Tuning a minibinder against a CheX-like protein

The target is a chemotaxis phosphatase CheX-like domain-containing protein from Balneolaceae, and the sequence used here may be just one domain of it. Its binding site spans helices and loops, mixing aromatic side chains with acidic ones.

The target sequence: MSTTYSDKIHQIAVNTFEITCYMFPLEEWELEDGDSLDKPDGTSRSVVHFDGAAKGGMVIDASGHLIEAIAANMLGVDAASKEEKEGALCEIANIICGNTVPLFAKDNNICYIRPPRMASKDEDLESTFKNMRHEKLQVLLDEGVADISIYYDPEEAS

The starting minibinder, 65 residues long: NIKKEKKAIRYAKRFFKLISFLFDLLDSIKKSGKGFSEKDIIKIKNLLKAMLKYFILIIEAIFSQ

Structure prediction before any mutation:
């Protein structure tokens, strides 16, 4: 029962950032020794639920500098409002999740994603996605860090 | 040094990928037959800004000490 989607989701996320935001992942050699993966500017969280061939959700935690850059590059604004930043994060989450859920499709049974939502960091994701398999990955960009979690029913993966 | 060469090559690859995105966008606009929309202008501006960023990074990687 050792199935991992994290590498495929990482590639999907990288492609999405490249195409929609013109942002590129850092290579290992681009990191200085001792560079931190922390998010000192705080994070915002978007959640996309899905049902159908598989049930679960995708959670994206993105640093404040990254969210600002996403909004700037997608909308063409210099200083994004809170609503613009949240909308941009939700749109990225929608695209990444929408390209991810086909990995769960079997035969003619597909997944349906729900509209993305912002979530409080106080939300208990363990309760929201109780008894679901959890995989986590990180996308490192010059502009900031995105943590991506995928939650899905244990028997949905082949 | 070798790290500077890796930086220059990587930034150049990113620069050329952005050029490819610009050509794809311009070709898409041409095929629409509708000219440049406001959204198209924003996308072109953001692409050109990104290209300039990586052009400068290439120069810095090659010529900085």
């Amino acid at each position: 029962m050792s199935t991992t989607y994290s590498d495929k989701i990482h590639q999907i996320a990288v492609n999405t950032f490249e195409i929609t935001c013109y942002m590129f992942p850092l290579e290992e050699w681009e990191l200085e020794d001792g560079d931190s993966l922390d998010k000192p500017d705080g994070t915002s969280r978007s959640v996309v639920h899905f049902d159908g061939a598989a049930k679960g959700g995708m959670v994206i935690d993105a640093s404040g500098h990254l969210i600002e850059a996403i909004a700037a590059n997608m909308l063409g604004v210099d200083a994004a409002s809170k609503e613009e930043k949240e909308g941009a994060l939700c749109e990225i989450a929608n695209i990444i999740c929408g390209n991810t859920v086909p990995l769960f499709a079997k035969d003619n049974n597909i997944c349906y994603i729900r509209p993305p939502r912002m979530a409080s960091k106080d939300e208990d994701l363990e309760s929201t996605f109780k008894n679901m398999r959890h995989e986590k990955l990180q996308v490192l960009l010059d502009e900031g860090v995105a943590d991506i979690s995928i939650y899905y029913d244990p028997e949905e993966a082949s | 040094n070798i790290k500077k060469e890796k930086k220059a090559i990587r930034y150049a690859k990113r620069f050329f990928k952005l050029i490819s995105f610009l050509f794809d966008l311009l070709d898409s606009i041409k095929k629409s037959g509708k000219g440049f929309s406001e959204k198209d202008i924003i996308k072109i501006k953001n692409l050109l800004k990104a290209m300039l960023k990586y052009f400068i990074l290439i120069i810095e990687a090659i010529f900085s000490q």

Every structure and binding outcome here is a computed prediction, with no experiment behind it.

At the outset, the binder's Leu18, Phe21, Leu47 and Tyr54 gather around the target's Tyr22 and Phe24. Lysines and arginines on the binder reach the surrounding acids and lie against the target's Trp29. Each mutant is made from the working design, the best so far, and compared with it.

What does Y11K+N46Y+L47Y do? It is predicted to destabilize the complex severely. In the binder's second helix, Asn46 and Leu47 originally rest against target Tyr22, and Asn46 hydrogen-bonds to the backbone of target Asn73. Tyr11, in the first helix, only grazes target Glu30. The new tyrosines may crowd Tyr22, but the mutant cannot be placed reliably enough to tell.

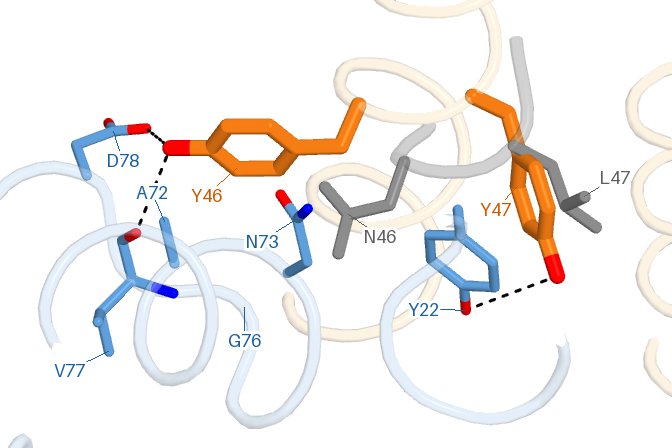
N46Y+L47Y near target Tyr22 and Asn73, with old side chains gray, new ones orange and target residues blue. Dashes in these pictures mark polar contacts in a single prediction; the text counts only contacts that most of the models share.

How about K43R, in the second helix? The prediction is neutral. Lysine and arginine both just brush target Tyr22. The binder's Asn46 gains a hydrogen bond to the backbone of target Ala72, with no evident benefit.

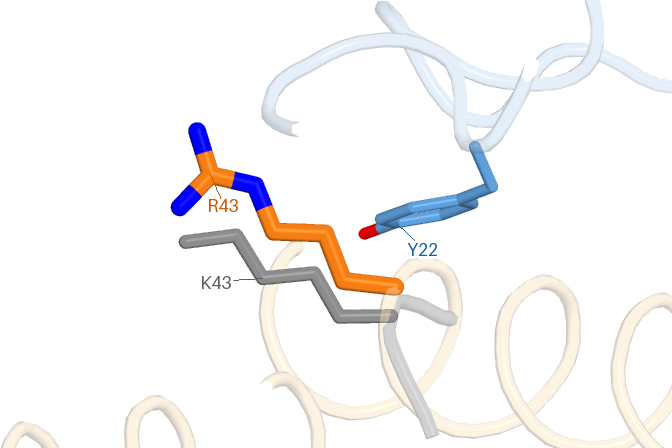
K43R beside target Tyr22.

What happens with K6V+L18K+L47Y? This mutant is predicted to bind far more weakly, and has no dependable bound structure. Beforehand, Lys6 lies on target Trp29, Leu18 on Tyr22 and Phe24, and Leu47 on Tyr22. Burying a charge at position 18 could be costly, though the other substitutions may share the blame.

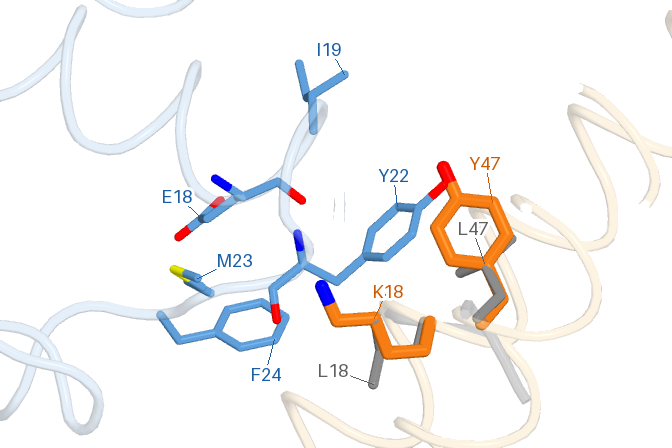
L18K+L47Y overlaid on the earlier complex, near target Tyr22 and Phe24.

And K7V+L18W+L47F? It comes out far behind in the prediction, with its placement uncertain. Valine shortens a side chain that meets target Trp29, while both leucines against target Tyr22 become bulky rings. Those replacements are still hydrophobic, which suggests that size and shape matter here too.

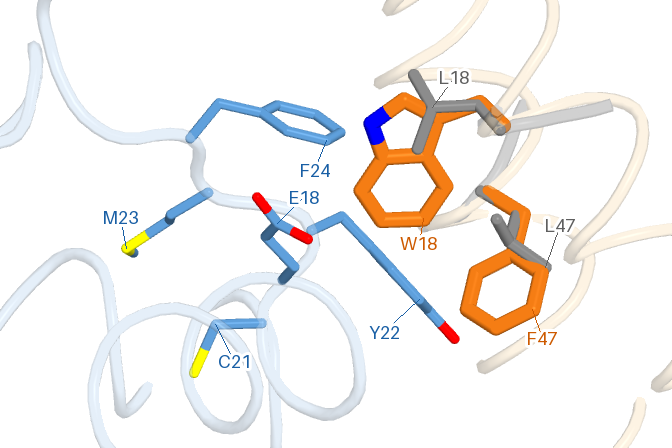
L18W+L47F overlaid on the earlier complex, near target Tyr22 and Phe24.

Does Y54F, in the second helix, make a difference? Predicted binding holds steady. Either ring sits against target Phe24, so the tyrosine hydroxyl appears dispensable.

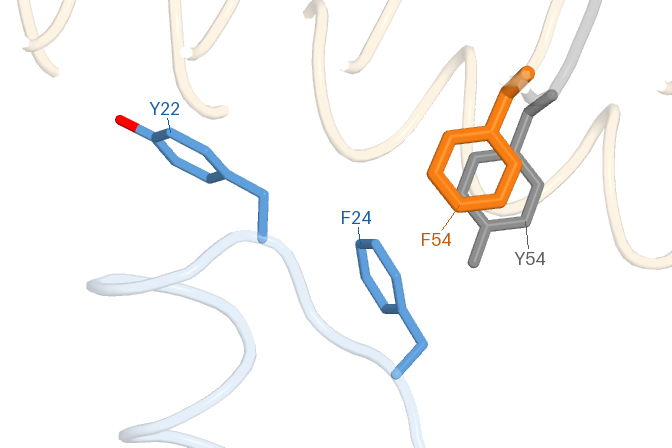
Y54F with target Tyr22 and Phe24.

Where does K3A+K7H+L18Y land? It is predicted to diminish binding. These first-helix substitutions remove Lys3's salt bridge to target Glu32, alter Lys7 beside target Trp29, and put a ring where Leu18 meets target Tyr22 and Phe24. The new contacts are uncertain, and no single substitution can be blamed.

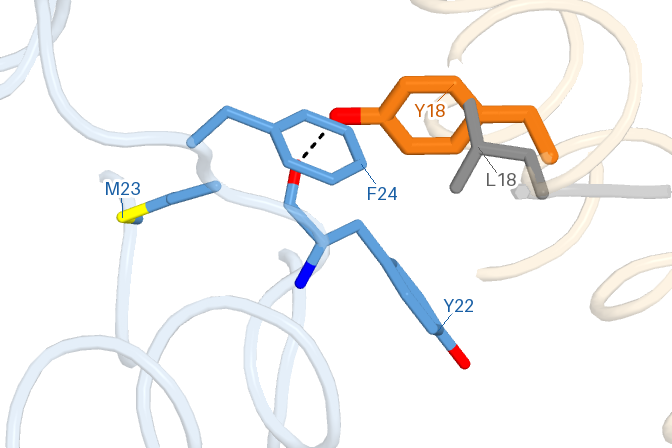
L18Y beside target Tyr22, Met23 and Phe24.

What about K3R? It comes out level in the prediction. The salt bridge to target Glu32 gives way to a hydrogen bond with the backbone of target Trp29, perhaps an even trade.

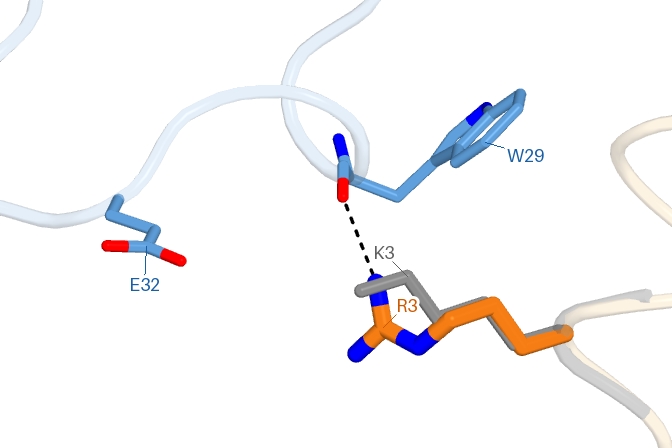
K3R near target Trp29 and Glu32.

How does F21I fare? It is predicted to be neutral. Phe21, in the first helix, leans on target Glu18, Ile19 and Tyr22, which the smaller isoleucine hardly reaches. The ring's packing apparently adds little.

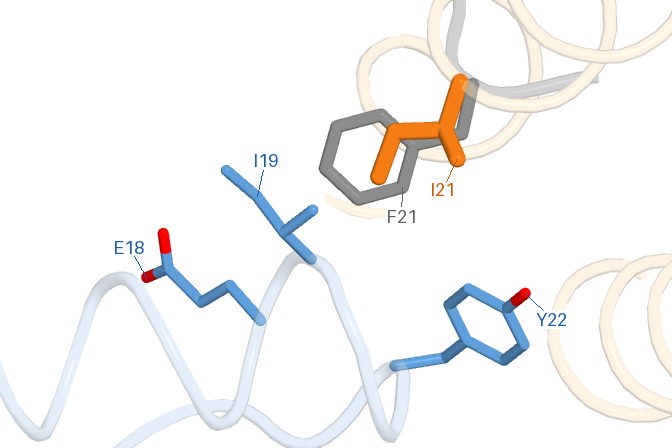
F21I with target Glu18, Ile19 and Tyr22.

What comes of K3E+I42L+A50E? Predicted binding is about the same. In the second helix, Ile42 only skims target Leu75 and Gly76, whereas Leu42 settles against Gly76, Val77 and Asp78. Binder Tyr11 also gains packing with target Trp29, and binder Lys43 engages target Met74 and Leu75. However, Glu3 loses the salt bridge to target Glu32, and Glu50 puts a negative charge near target Glu143. Gains and losses may cancel.

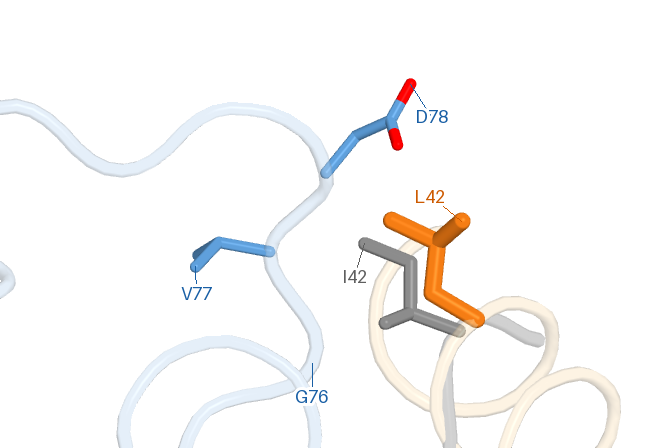
I42L near target Gly76, Val77 and Asp78, with the old binder overlaid on the new complex.

Does K6R matter? It leaves the predicted stability essentially unchanged. Both long, positive side chains can lie along the ring of target Trp29.

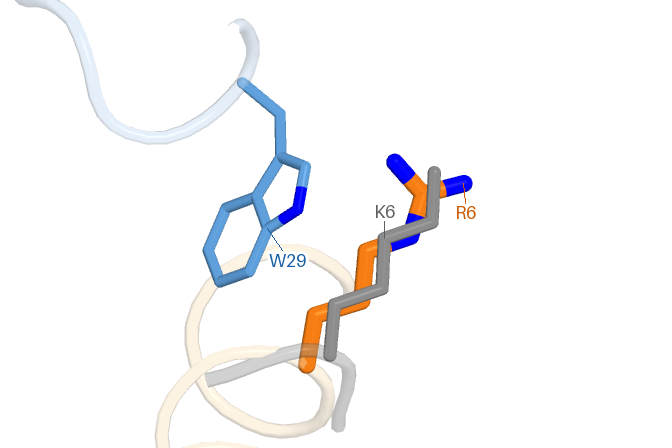
K6R beside target Trp29.

What is the effect of K7F+R14Y+L47W? It is predicted to be strongly deleterious, and no trustworthy arrangement emerges. Arg14 originally touches target Phe24, hydrogen-bonds to the Pro25 backbone and pairs with Glu30. Tyrosine cannot supply that charge, and the new rings at binder positions 7 and 47 may fit poorly against target Trp29 and Tyr22.

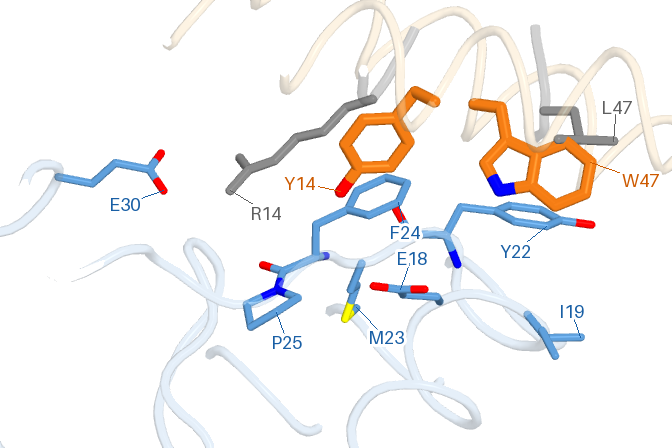
R14Y+L47W overlaid on the earlier complex, near target Tyr22, Phe24, Pro25 and Glu30.

How about R10K, in the first helix? It is predicted to boost binding greatly, and replaces the starting sequence as the working design. Arg10 pairs with target Glu27 and rests on Trp29. Lys10 instead lies along target Glu27 and Glu30, forming salt bridges with Glu30 and Asp142. The charge is unchanged, so the gain probably reflects how lysine's compact tip fits among these acids.

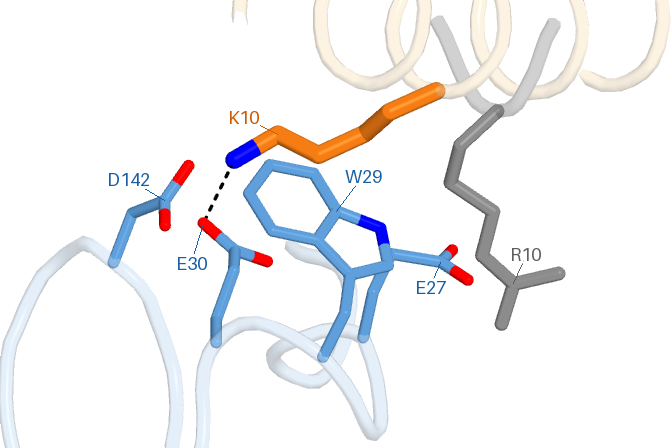
R10K among target Glu27, Trp29, Glu30 and Asp142.

What does K3L+F21I+I42L do on this background? The mutant is predicted to bind more tightly and becomes the working design. Lys3 by now rests on target Trp29, and leucine keeps that contact with a nonpolar side chain. Leu42 sits against target Leu75, which isoleucine only grazes, while Ile21 draws back from target Glu18, Ile19 and Tyr22. Since F21I alone is neutral in the starting design, the leucines are plausible contributors, but neither is tested separately.

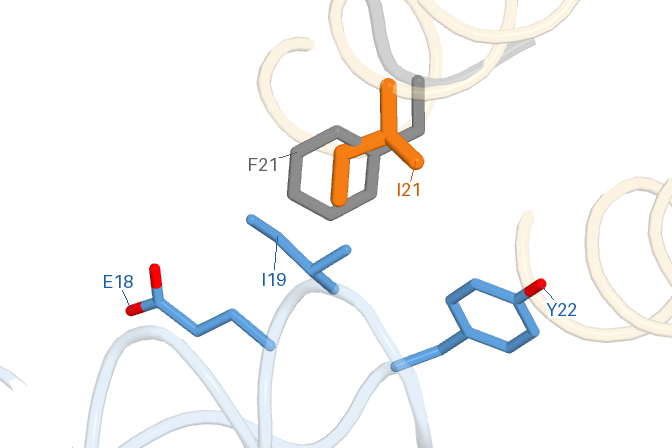
F21I beside target Glu18, Ile19 and Tyr22.

Does I44T shift anything? The predicted effect is negligible. Neither side chain at this second-helix position keeps a lasting contact with the target.

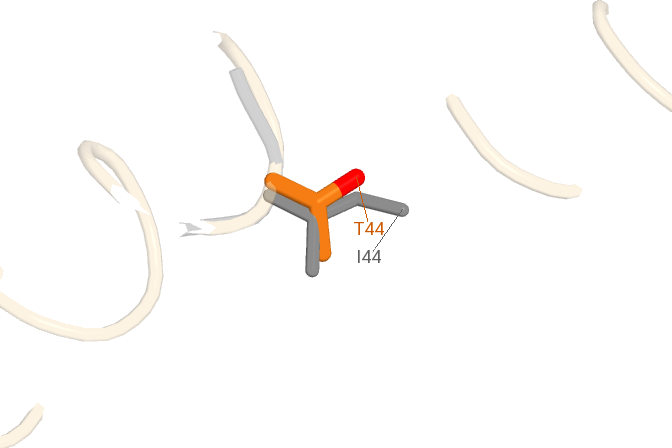
I44T, with no target residue near enough to show.

How does K43R fare in this setting? Again it is predicted to be neutral. Lys43 now makes a backbone hydrogen bond to target Tyr22, whereas Arg43 merely brushes that residue. The contacts do not explain why the loss costs so little.

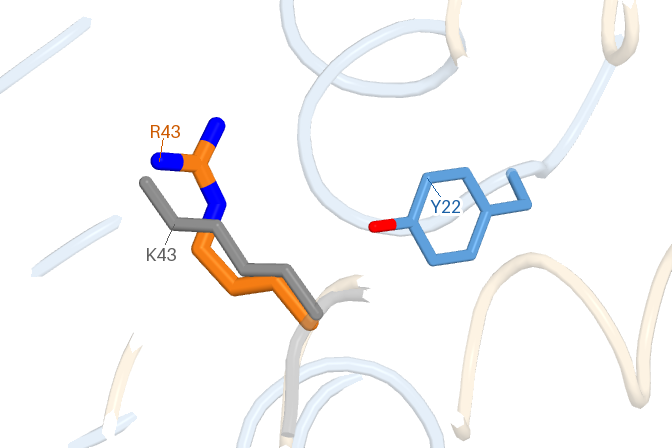
K43R next to target Tyr22.

What about K7L? The prediction is a tie. Leucine lies more fully against target Trp29 than Lys7 now does, but added contact need not improve an interface.

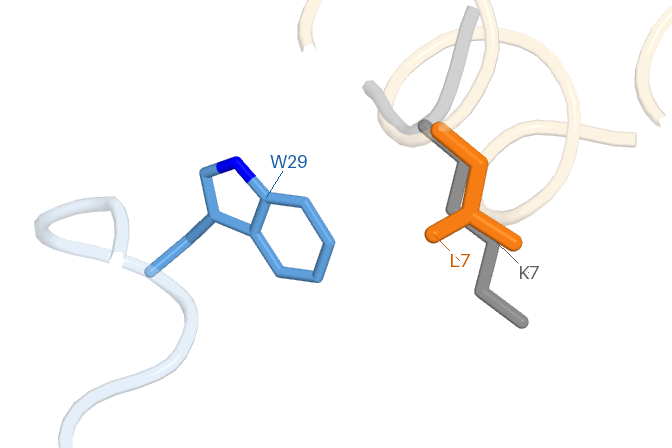
K7L beside target Trp29.

And L47I? It is predicted to bind about as tightly as the working design. Isoleucine preserves the contact with target Tyr22, and binder Arg14 gains a hydrogen bond to the backbone of target Phe24. An aliphatic side chain of the same size seems to serve equally well.

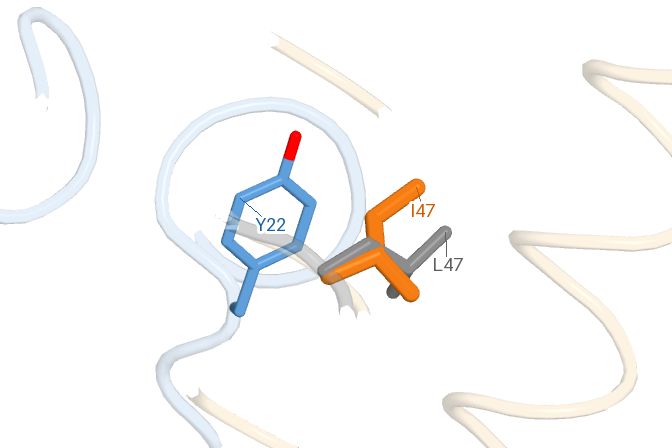
L47I beside target Tyr22.

The best design overall carries K3L+R10K+F21I+I42L. It has a confidently modelled interface and is predicted to bind far more tightly than the start.

Its sequence: NILKEKKAIKYAKRFFKLISILFDLLDSIKKSGKGFSEKDILKIKNLLKAMLKYFILIIEAIFSQ

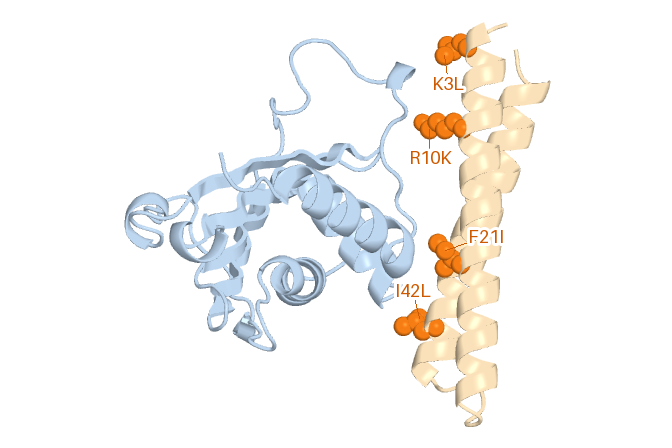
The final complex, with the target pale blue, the binder pale orange and the substituted side chains as orange spheres.

The predictions favor a binder that covers the target's Tyr22 and Phe24 with moderately sized hydrophobic residues: leucine at 18 and leucine or isoleucine at 47, supported by tyrosine or phenylalanine at 54. They argue against rings at 18 or 47, lysine at 18, and tyrosine at 14 or 46, although each appears only alongside other substitutions. Toward the edges, leucines at binder positions 3 and 42 suit target Trp29 and Leu75, and Asn46 offers a hydrogen bond to the target's backbone.

Around that center, the predictions favor positive charges matched to the target's acids. Binder Lys13 pairs with Glu27, Arg14 with Asp142, Lys17 with Glu18, and Lys53 with Glu143. The clearest single preference is for lysine over arginine at binder position 10, where it reaches both Glu30 and Asp142 of the target.